# Fitting a nanobody to a tail assembly chaperone

The target is a tail assembly chaperone from Eubacteriales, or possibly one domain of it. The site is mostly helical, with many acidic side chains set among alanines and a few aromatic rings.

Target sequence: MDKKLLDALAAKAEQRKADKTKAKQFEVGGQKLDFVKLGHTAQLDAYEAFLAAREQPSQMLDVGAQLIYDCCPALQDPELHTALGVTDPYDVIWVLMDVREVNELAASLFAWLGLIAGDEDEDPAKN

Starting nanobody: EVQLVESGGGLVQPGGSLRLSCAASGFTFSNNVMSWVRQAPGKGLEWIGEIFLHGYTKYNPSLKSLVTISRDNSKNTLYLQMNSLRAEDTATYYCTARPAYQRSGFGGMQYWGQGTTVTVSS

The predicted pose of the binder on its target:
């Protein structure tokens, strides 16, 4: 294998690894919380769920709520679940957010994860 | 006919480990999210976690360090590995299945097994 090609592919792999650990803040219940990107397997499963639900609005809301939970470590904290009195961890989303908020945030998260088209994905190269 | 049959339960000492299995038939196993749920004597149901079609796992945060869920789609079998078992882990353990578009947790579970009992006692 050409050494320049090997070095370029290895550098790209390191760049992608660094990008995956980058957090972004989104608002949940009036608070800015850190969101982290899903790993490969989780992204495949999220996309499968999206495709299965895309023609059914109530199923899309549930898929969206799952995505919000899965990407936000603060929502996964057992201390929060106890304080809010939820026994099903995924009920935490509906205690903190209404239908409009879930729908809007989920759409932003799908775009951020690259599961649907977004405005920010049009910058393929930088010097 | 849809069947989910759990096995591997029994008596185990505190600190021990146990692996439960769930054999599935009568539906397309590889198209379903598979889950484990438990019920301690006299208590309500507790969601343990689930595993998606491609192997992504989600866990009840309070149990995350104690359990590992895996699946073998070629054998239509779901597994639960439990380590460092305690008396409070004594329960009946159920295997469940849901389509990917149903919510995680209890709300979307379509098929249930009969359960296998785990007793943690010295």
């Amino acid at each position: 294998m050409d050494k320049k090609l090997l070095d370029a592919l290895a550098a790209k792999a390191e760049q992608r690894k660094a990008d995956k650990t980058k957090a972004k803040q989104f608002e949940v219940g009036g608070q800015k919380l850190d969101f982290v990107k899903l790993g490969h397997t989780a992204q495949l499963d999220a996309y499968e769920a999206f495709l299965a639900a895309r023609e059914q609005p109530s199923q899309m809301l549930d898929v969206g709520a799952q995505l919000i939970y899965d990407c936000c470590p603060a929502l996964q904290d057992p201390e929060l679940h106890t304080a809010l009195g939820v026994t099903d961890p995924y009920d935490v989303i509906w205690v903190l957010m209404d239908v409009r908020e879930v729908n809007e945030l989920a759409a932003s998260l799908f775009a951020w994860l690259g599961l649907i088209a977004g405005d920010e994905d049009e910058d393929p190269a930088k010097n | 006919e849809v069947q989910l049959v759990e096995s591997g339960g029994g008596l185990v000492q505190p600190g021990g480990s146990l692996r439960l299995s769930c054999a599935a038939s009568g539906f397309t196993f590889s198209n379903n999210v598979m889950s484990w749920v438990r019920q301690a004597p006299g208590k309500g149901l507790e969601w343990i976690g689930e595993i998606f079609l491609h192997g992504y796992t989600k866990y009840n945060p309070s149990l995350k360090s104690l359990v590992t869920i895996s699946r073998d789609n070629s054998k239509n079998t779901l597994y639960l590995q439990m380590n460092s078992l305690r008396a409070e882990d004594t329960a009946t353990y159920y295997c469940t299945a849901r389509p990917a578009y149903q919510r995680s947790g209890f709300g979307g579970m379509q098929y249930w097994g009969q359960g296998t009992t785990v007793t943690v006692s010295s």

Residues are numbered sequentially along each chain, not by an antibody scheme. Every structure and verdict here is computed, and none is a laboratory measurement. We compare each variant with the working design, the best one so far.

## The CDR3 loop

Binder Gly107 only grazes target Asp88. Does the Gly107Arg variant bind more tightly or more loosely than the starting design?

Prediction: More tightly. Arg107 makes a backbone hydrogen bond with target Asp88 and packs against Asp91, forming a salt bridge. A positive charge probably suits this acidic patch. We keep the swap.

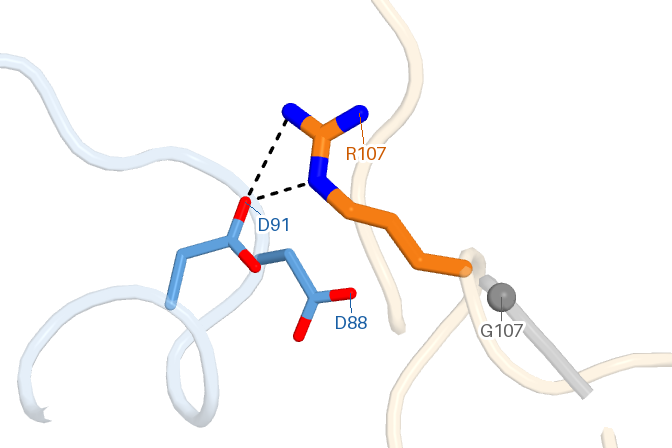
Gly107Arg beside target Asp88 and Asp91, with the old side chain in gray, the new one in orange and target residues in blue. Only one of the repeated predictions is pictured each time, with dashes for its possible hydrogen bonds; a bond that most other predictions lack is treated as absent in the text.

Binder Tyr101 rests against target Ala52, Ala53 and Gln59. If we passed over Tyr101Leu, would we miss a better binder?

Prediction: No, expected binding falls sharply. The variant has no reliable placement on the target, so contacts cannot tell us why. Tyrosine stays.

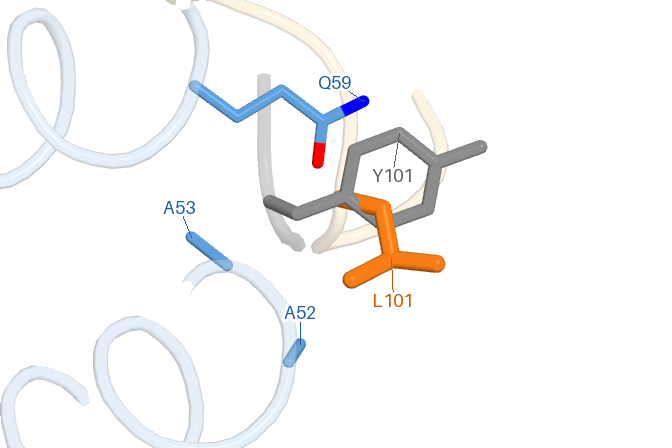
Tyr101Leu beside target Ala52, Ala53 and Gln59.

Binder Phe106 lies against target Asp88 and shares a backbone hydrogen bond with it. Does the nanobody bind better with Phe106Gln?

Prediction: No, far worse, and we set it aside. Its position on the target is uncertain, but a polar amide may be a poor substitute for a hydrophobic ring here.

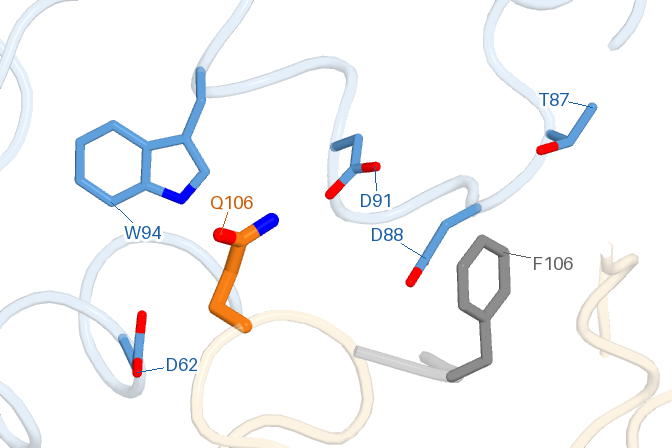
Phe106Gln laid onto the earlier design's pose, with target Asp62, Thr87, Asp88, Asp91 and Trp94.

Binder Arg103 forms salt bridges with target Asp88 and Asp91 and touches Asp62 and Tyr90. How does Arg103Asn stack up against the working design?

Prediction: Behind it. No dependable structure emerges, though a short, neutral asparagine cannot make those salt bridges, which is the likely cost. Arginine stays.

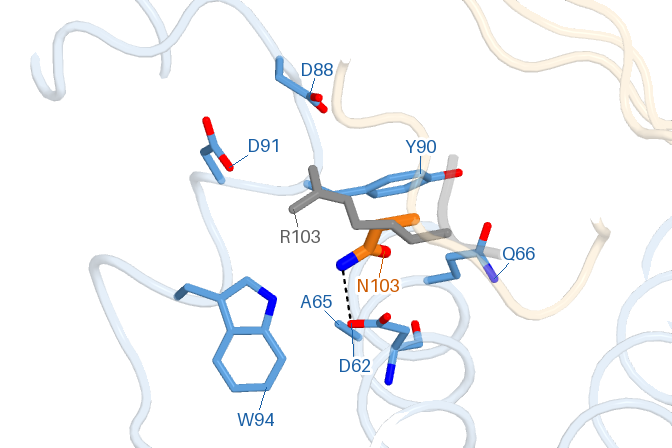
Arg103Asn among target residues including Asp62, Asp88, Tyr90 and Asp91.

## Along the helix bearing target Asp45

Binder His54 has no steady target contact in the working design, while Tyr101 still meets target Ala52, Ala53 and Gln59. Would His54Tyr/Tyr101Ala hurt binding?

Prediction: No, it should help. Tyr54 packs against target Leu44 and Asp45, and Ala101 keeps all three partners of the old tyrosine. The added packing may explain the gain, but the swaps come together, so neither can claim the credit. Both carry forward.

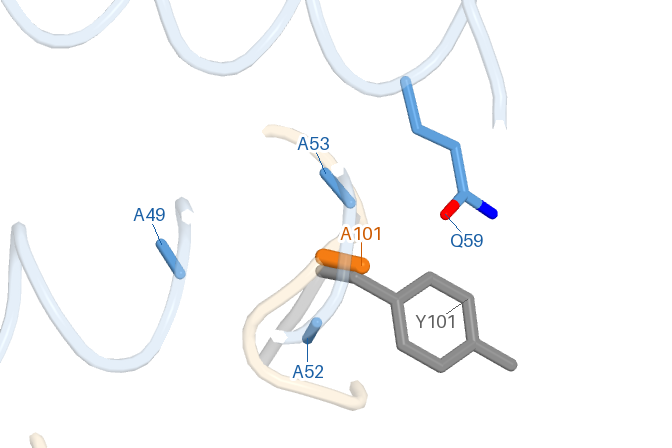
The Tyr101Ala swap beside target Ala49, Ala52, Ala53 and Gln59.

Binder Tyr56 leans on target Thr41, Ala42 and Asp45. Does Tyr56Asp tighten the hold or loosen it?

Prediction: It loosens it. Asp56 still reaches target Thr41 and Ala42, but brings a negative charge close to Asp45, and repulsion is the likely penalty. Binder Lys58 also loses its contacts with target Tyr90. We keep tyrosine.

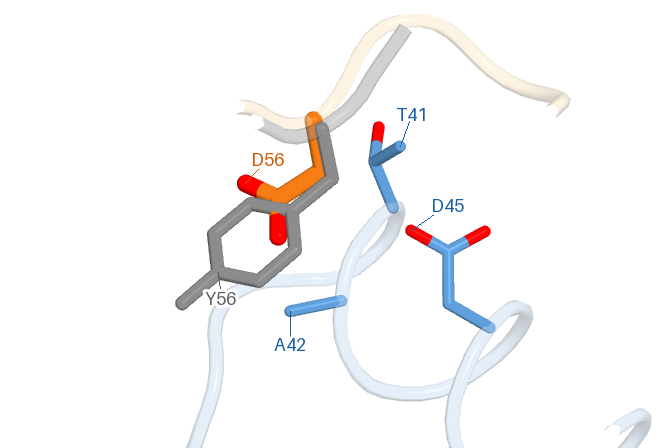
Tyr56Asp beside target Thr41, Ala42 and Asp45.

## Back along CDR3

Binder Arg107 holds target Asp91 through a salt bridge and Asp88 through a backbone hydrogen bond. Would skipping the reversal, Arg107Gly, cost us a better binder?

Prediction: No, modelled binding drops steeply. The variant cannot be placed with confidence, but the result agrees with the first comparison at this position and suggests that the arginine still matters. It stays.

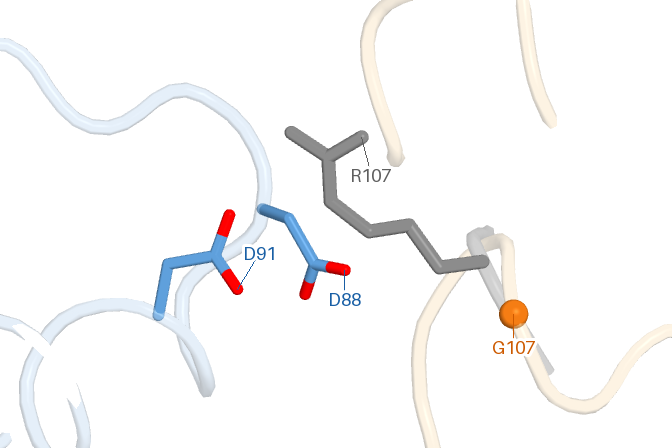
Arg107Gly beside target Asp88 and Asp91.

Return to binder Phe106, which sits on target Asp88. Does binding improve with Phe106His?

Prediction: No, it gets much worse. His106 scarcely reaches target Asp88, and neighboring binder Arg107 loses its backbone hydrogen bond to that residue and its packing against target Asp91. Together with glutamine, this suggests that polar side chains suit the position poorly, even when aromatic. We leave the swap out.

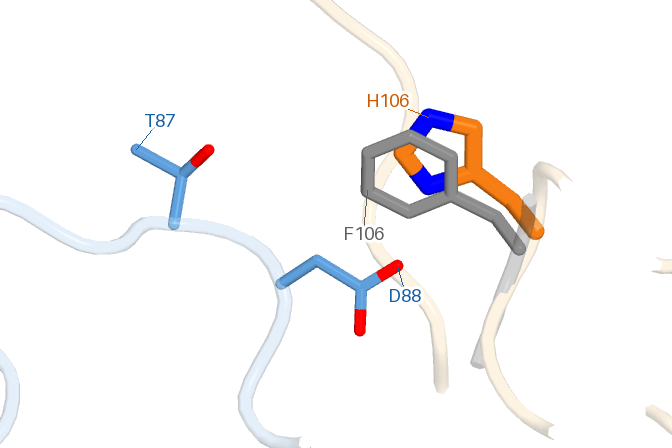
Phe106His beside target Thr87 and Asp88.

Binder Ala101 nestles against target Ala52, Ala53 and Gln59. Where does Ala101Val stand relative to the working design?

Prediction: Far behind, with no trustworthy structure to inspect. Size alone cannot explain this, since tyrosine is accommodated in earlier designs. Perhaps branched aliphatic groups, leucine and valine alike, fit this helix face badly. Alanine stays.

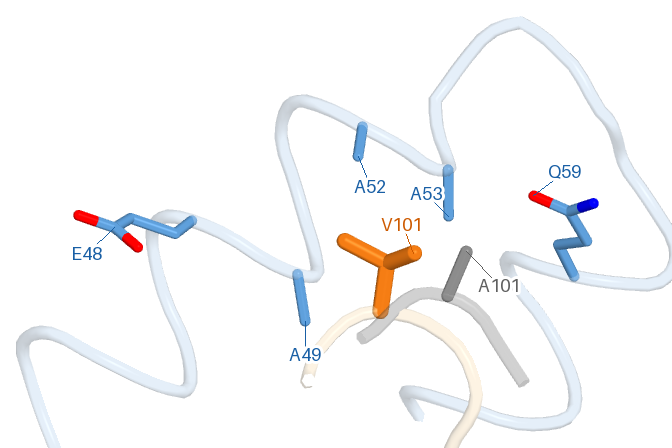
Ala101Val beside target Glu48, Ala49, Ala52, Ala53 and Gln59.

Binder Ser104 makes two hydrogen bonds with target Gln66, one involving the backbone, and touches Tyr90. Would Ser104Pro weaken binding?

Prediction: Yes, it is expected to. Pro104 packs against target Asp62, Gln66 and Tyr90, but both hydrogen bonds disappear, as does the salt bridge from binder Arg103 to target Asp88. Proline has neither a hydroxyl nor a backbone NH, and new contacts elsewhere apparently do not compensate. We keep serine.

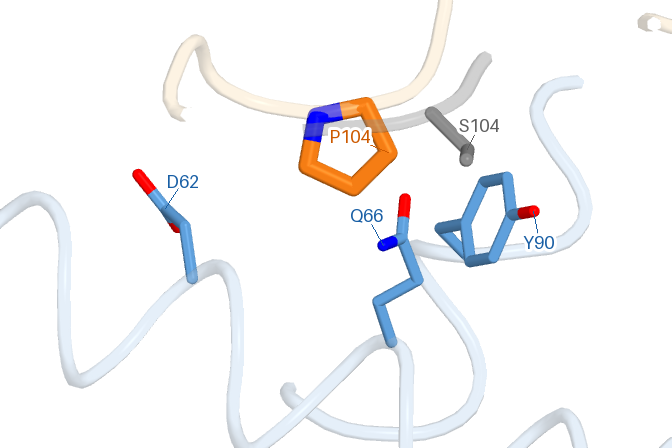
Ser104Pro beside target Asp62, Gln66 and Tyr90.

## Across the site, from target Asp45 to Asp88

Binder Phe52, in CDR2, presses on target Asp45. Is binding any better with Phe52Ala?

Prediction: Yes, better. The alanine still touches target Asp45, and binder Leu53 gains a backbone hydrogen bond to the same residue. Removing the ring may let the loop settle more closely against the helix. The swap joins the working design.

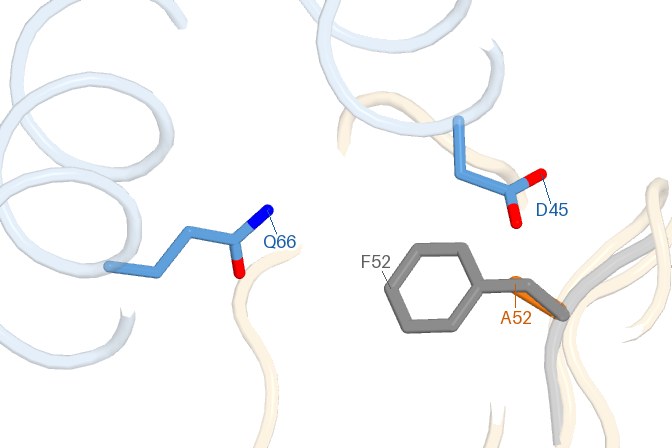
Phe52Ala beside target Asp45 and Gln66.

Binder Ser104 still hydrogen-bonds to target Gln66 and rests on Tyr90. If we left Ser104Thr off the panel, would we overlook a better binder?

Prediction: No, computed binding declines. Thr104 keeps both hydrogen bonds and adds packing against target Gln66, but target Tyr90 loses a hydrogen bond with binder Lys58 and contact with binder Arg103. The extra methyl may nudge its surroundings out of place. Serine stays.

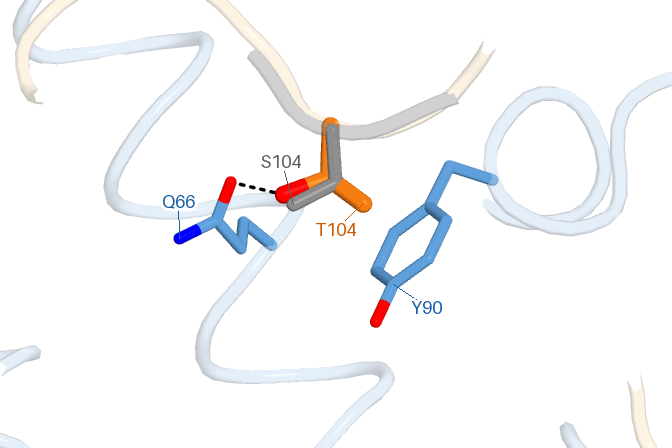
Ser104Thr beside target Gln66 and Tyr90.

Binder Phe106 retains its packing and backbone hydrogen bond with target Asp88. Is the Phe106Leu variant a tighter or a looser binder?

Prediction: Tighter. Leu106 preserves both contacts, while binder Arg107 gives up target Asp88 and Asp91 for a salt bridge with Asp62. Considering glutamine and histidine too, position 106 seems to need a hydrophobic side chain, though not necessarily a ring. Leucine carries forward.

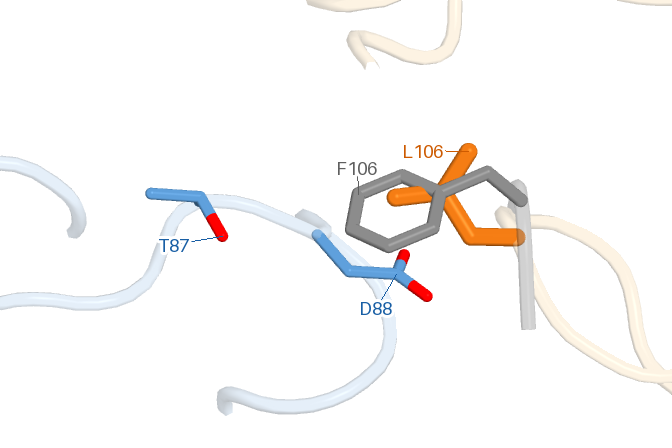
Phe106Leu beside target Thr87 and Asp88.

## The far end of CDR2

Binder Tyr56 covers target Thr41, Ala42 and Asp45, and now has a backbone hydrogen bond with Asp45. How does Tyr56Ser compare with the working design?

Prediction: It comes out ahead. Ser56 keeps the backbone bond and the contacts with target Thr41 and Ala42, and trades packing against Asp45 for another hydrogen bond to it. A short hydroxyl side chain is plausibly a better partner for that carboxylate. We adopt the swap.

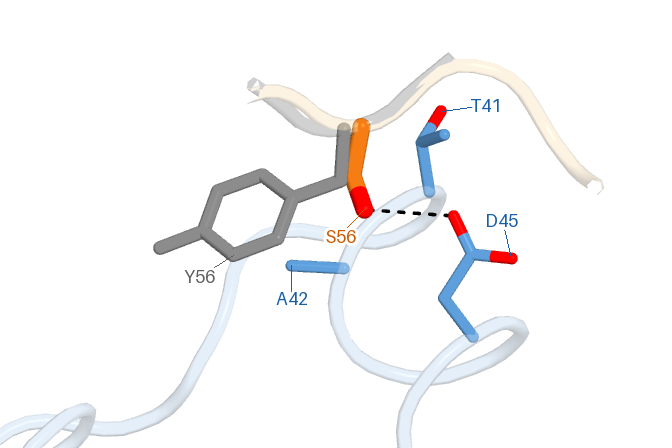
Tyr56Ser beside target Thr41, Ala42 and Asp45.

Binder Lys58 lies against target Asp70 and forms a salt bridge with it. Would Lys58Val harm binding?

Prediction: Yes, it should weaken it. Val58 only brushes target Tyr69, Asp70 and Tyr90, and binder Trp47 and Arg103 both lose their packing against that Tyr90. Lysine's reach and charge probably both count, and it stays.

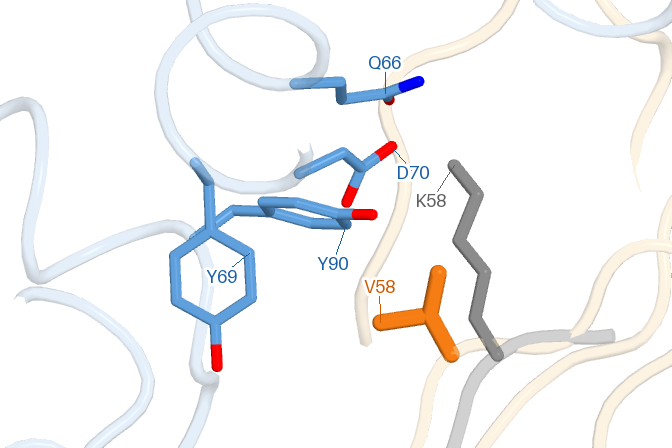
Lys58Val beside target Gln66, Tyr69, Asp70 and Tyr90.

Binder Ser56 touches target Thr41 and Ala42 and hydrogen-bonds twice with Asp45. Does Ser56Ile make binding stronger or weaker?

Prediction: Weaker. Ile56 packs against all three target residues but makes neither hydrogen bond, and binder Leu53 loses its own bond to target Asp45. Nonpolar contact seems a poor exchange for hydrogen bonds around this aspartate. We keep serine.

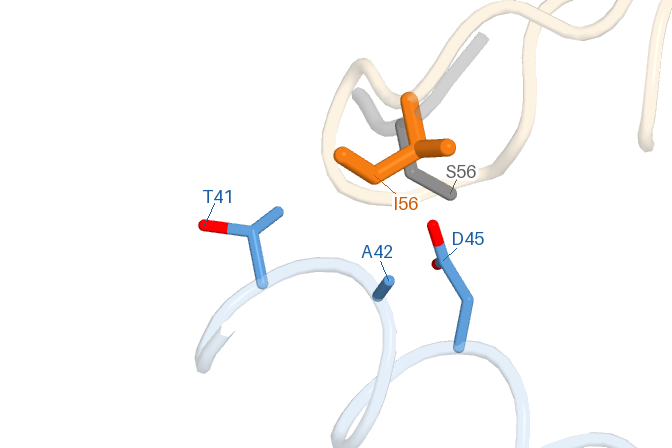
Ser56Ile beside target Thr41, Ala42 and Asp45.

## The whole interface

The best design overall carries Phe52Ala/His54Tyr/Tyr56Ser/Tyr101Ala/Phe106Leu/Gly107Arg. It is predicted to bind far better than the start, and its interface is modelled with confidence.

Final nanobody: EVQLVESGGGLVQPGGSLRLSCAASGFTFSNNVMSWVRQAPGKGLEWIGEIALYGSTKYNPSLKSLVTISRDNSKNTLYLQMNSLRAEDTATYYCTARPAAQRSGLRGMQYWGQGTTVTVSS

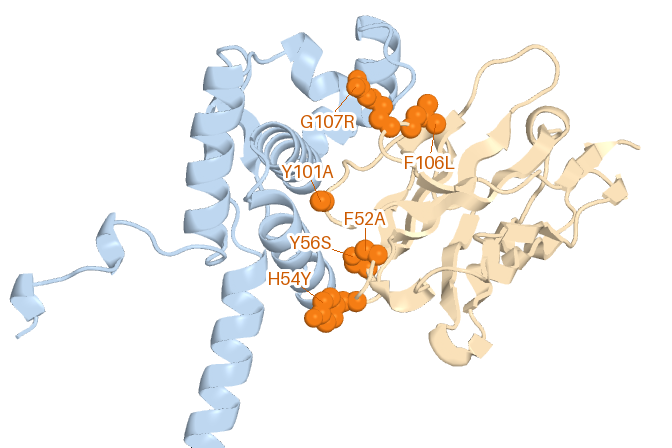
The final complex, with the target in pale blue, the binder in pale orange and the side chains that differ from the start as orange spheres.

So what does this target want? Around target Asp45, the predictions favor hydrogen bonds from CDR2, with a small alanine at binder position 52 and serine at 56, where aspartate and isoleucine are best avoided. Binder Tyr54 and Ala101 are favored as a pair, while leucine or valine at 101 carries a large predicted penalty.

Facing the other aspartates, the predictions favor long, positive side chains: binder Lys58 for target Asp70, and binder Arg103 for target Asp88 and Asp91. Arginine is also preferred to glycine at binder position 107, although its partners shift and the final structure shows no steady contact to explain this.

Target Gln66 is best served by binder Ser104, with neither proline nor threonine matching it. Binder framework residues Trp47 and Pro61 add packing around target Pro89, but remain untested. Finally, the predictions favor a hydrophobic side chain at binder position 106, preferably leucine. Avoid glutamine and histidine there, even though the target residue it rests on is an aspartate.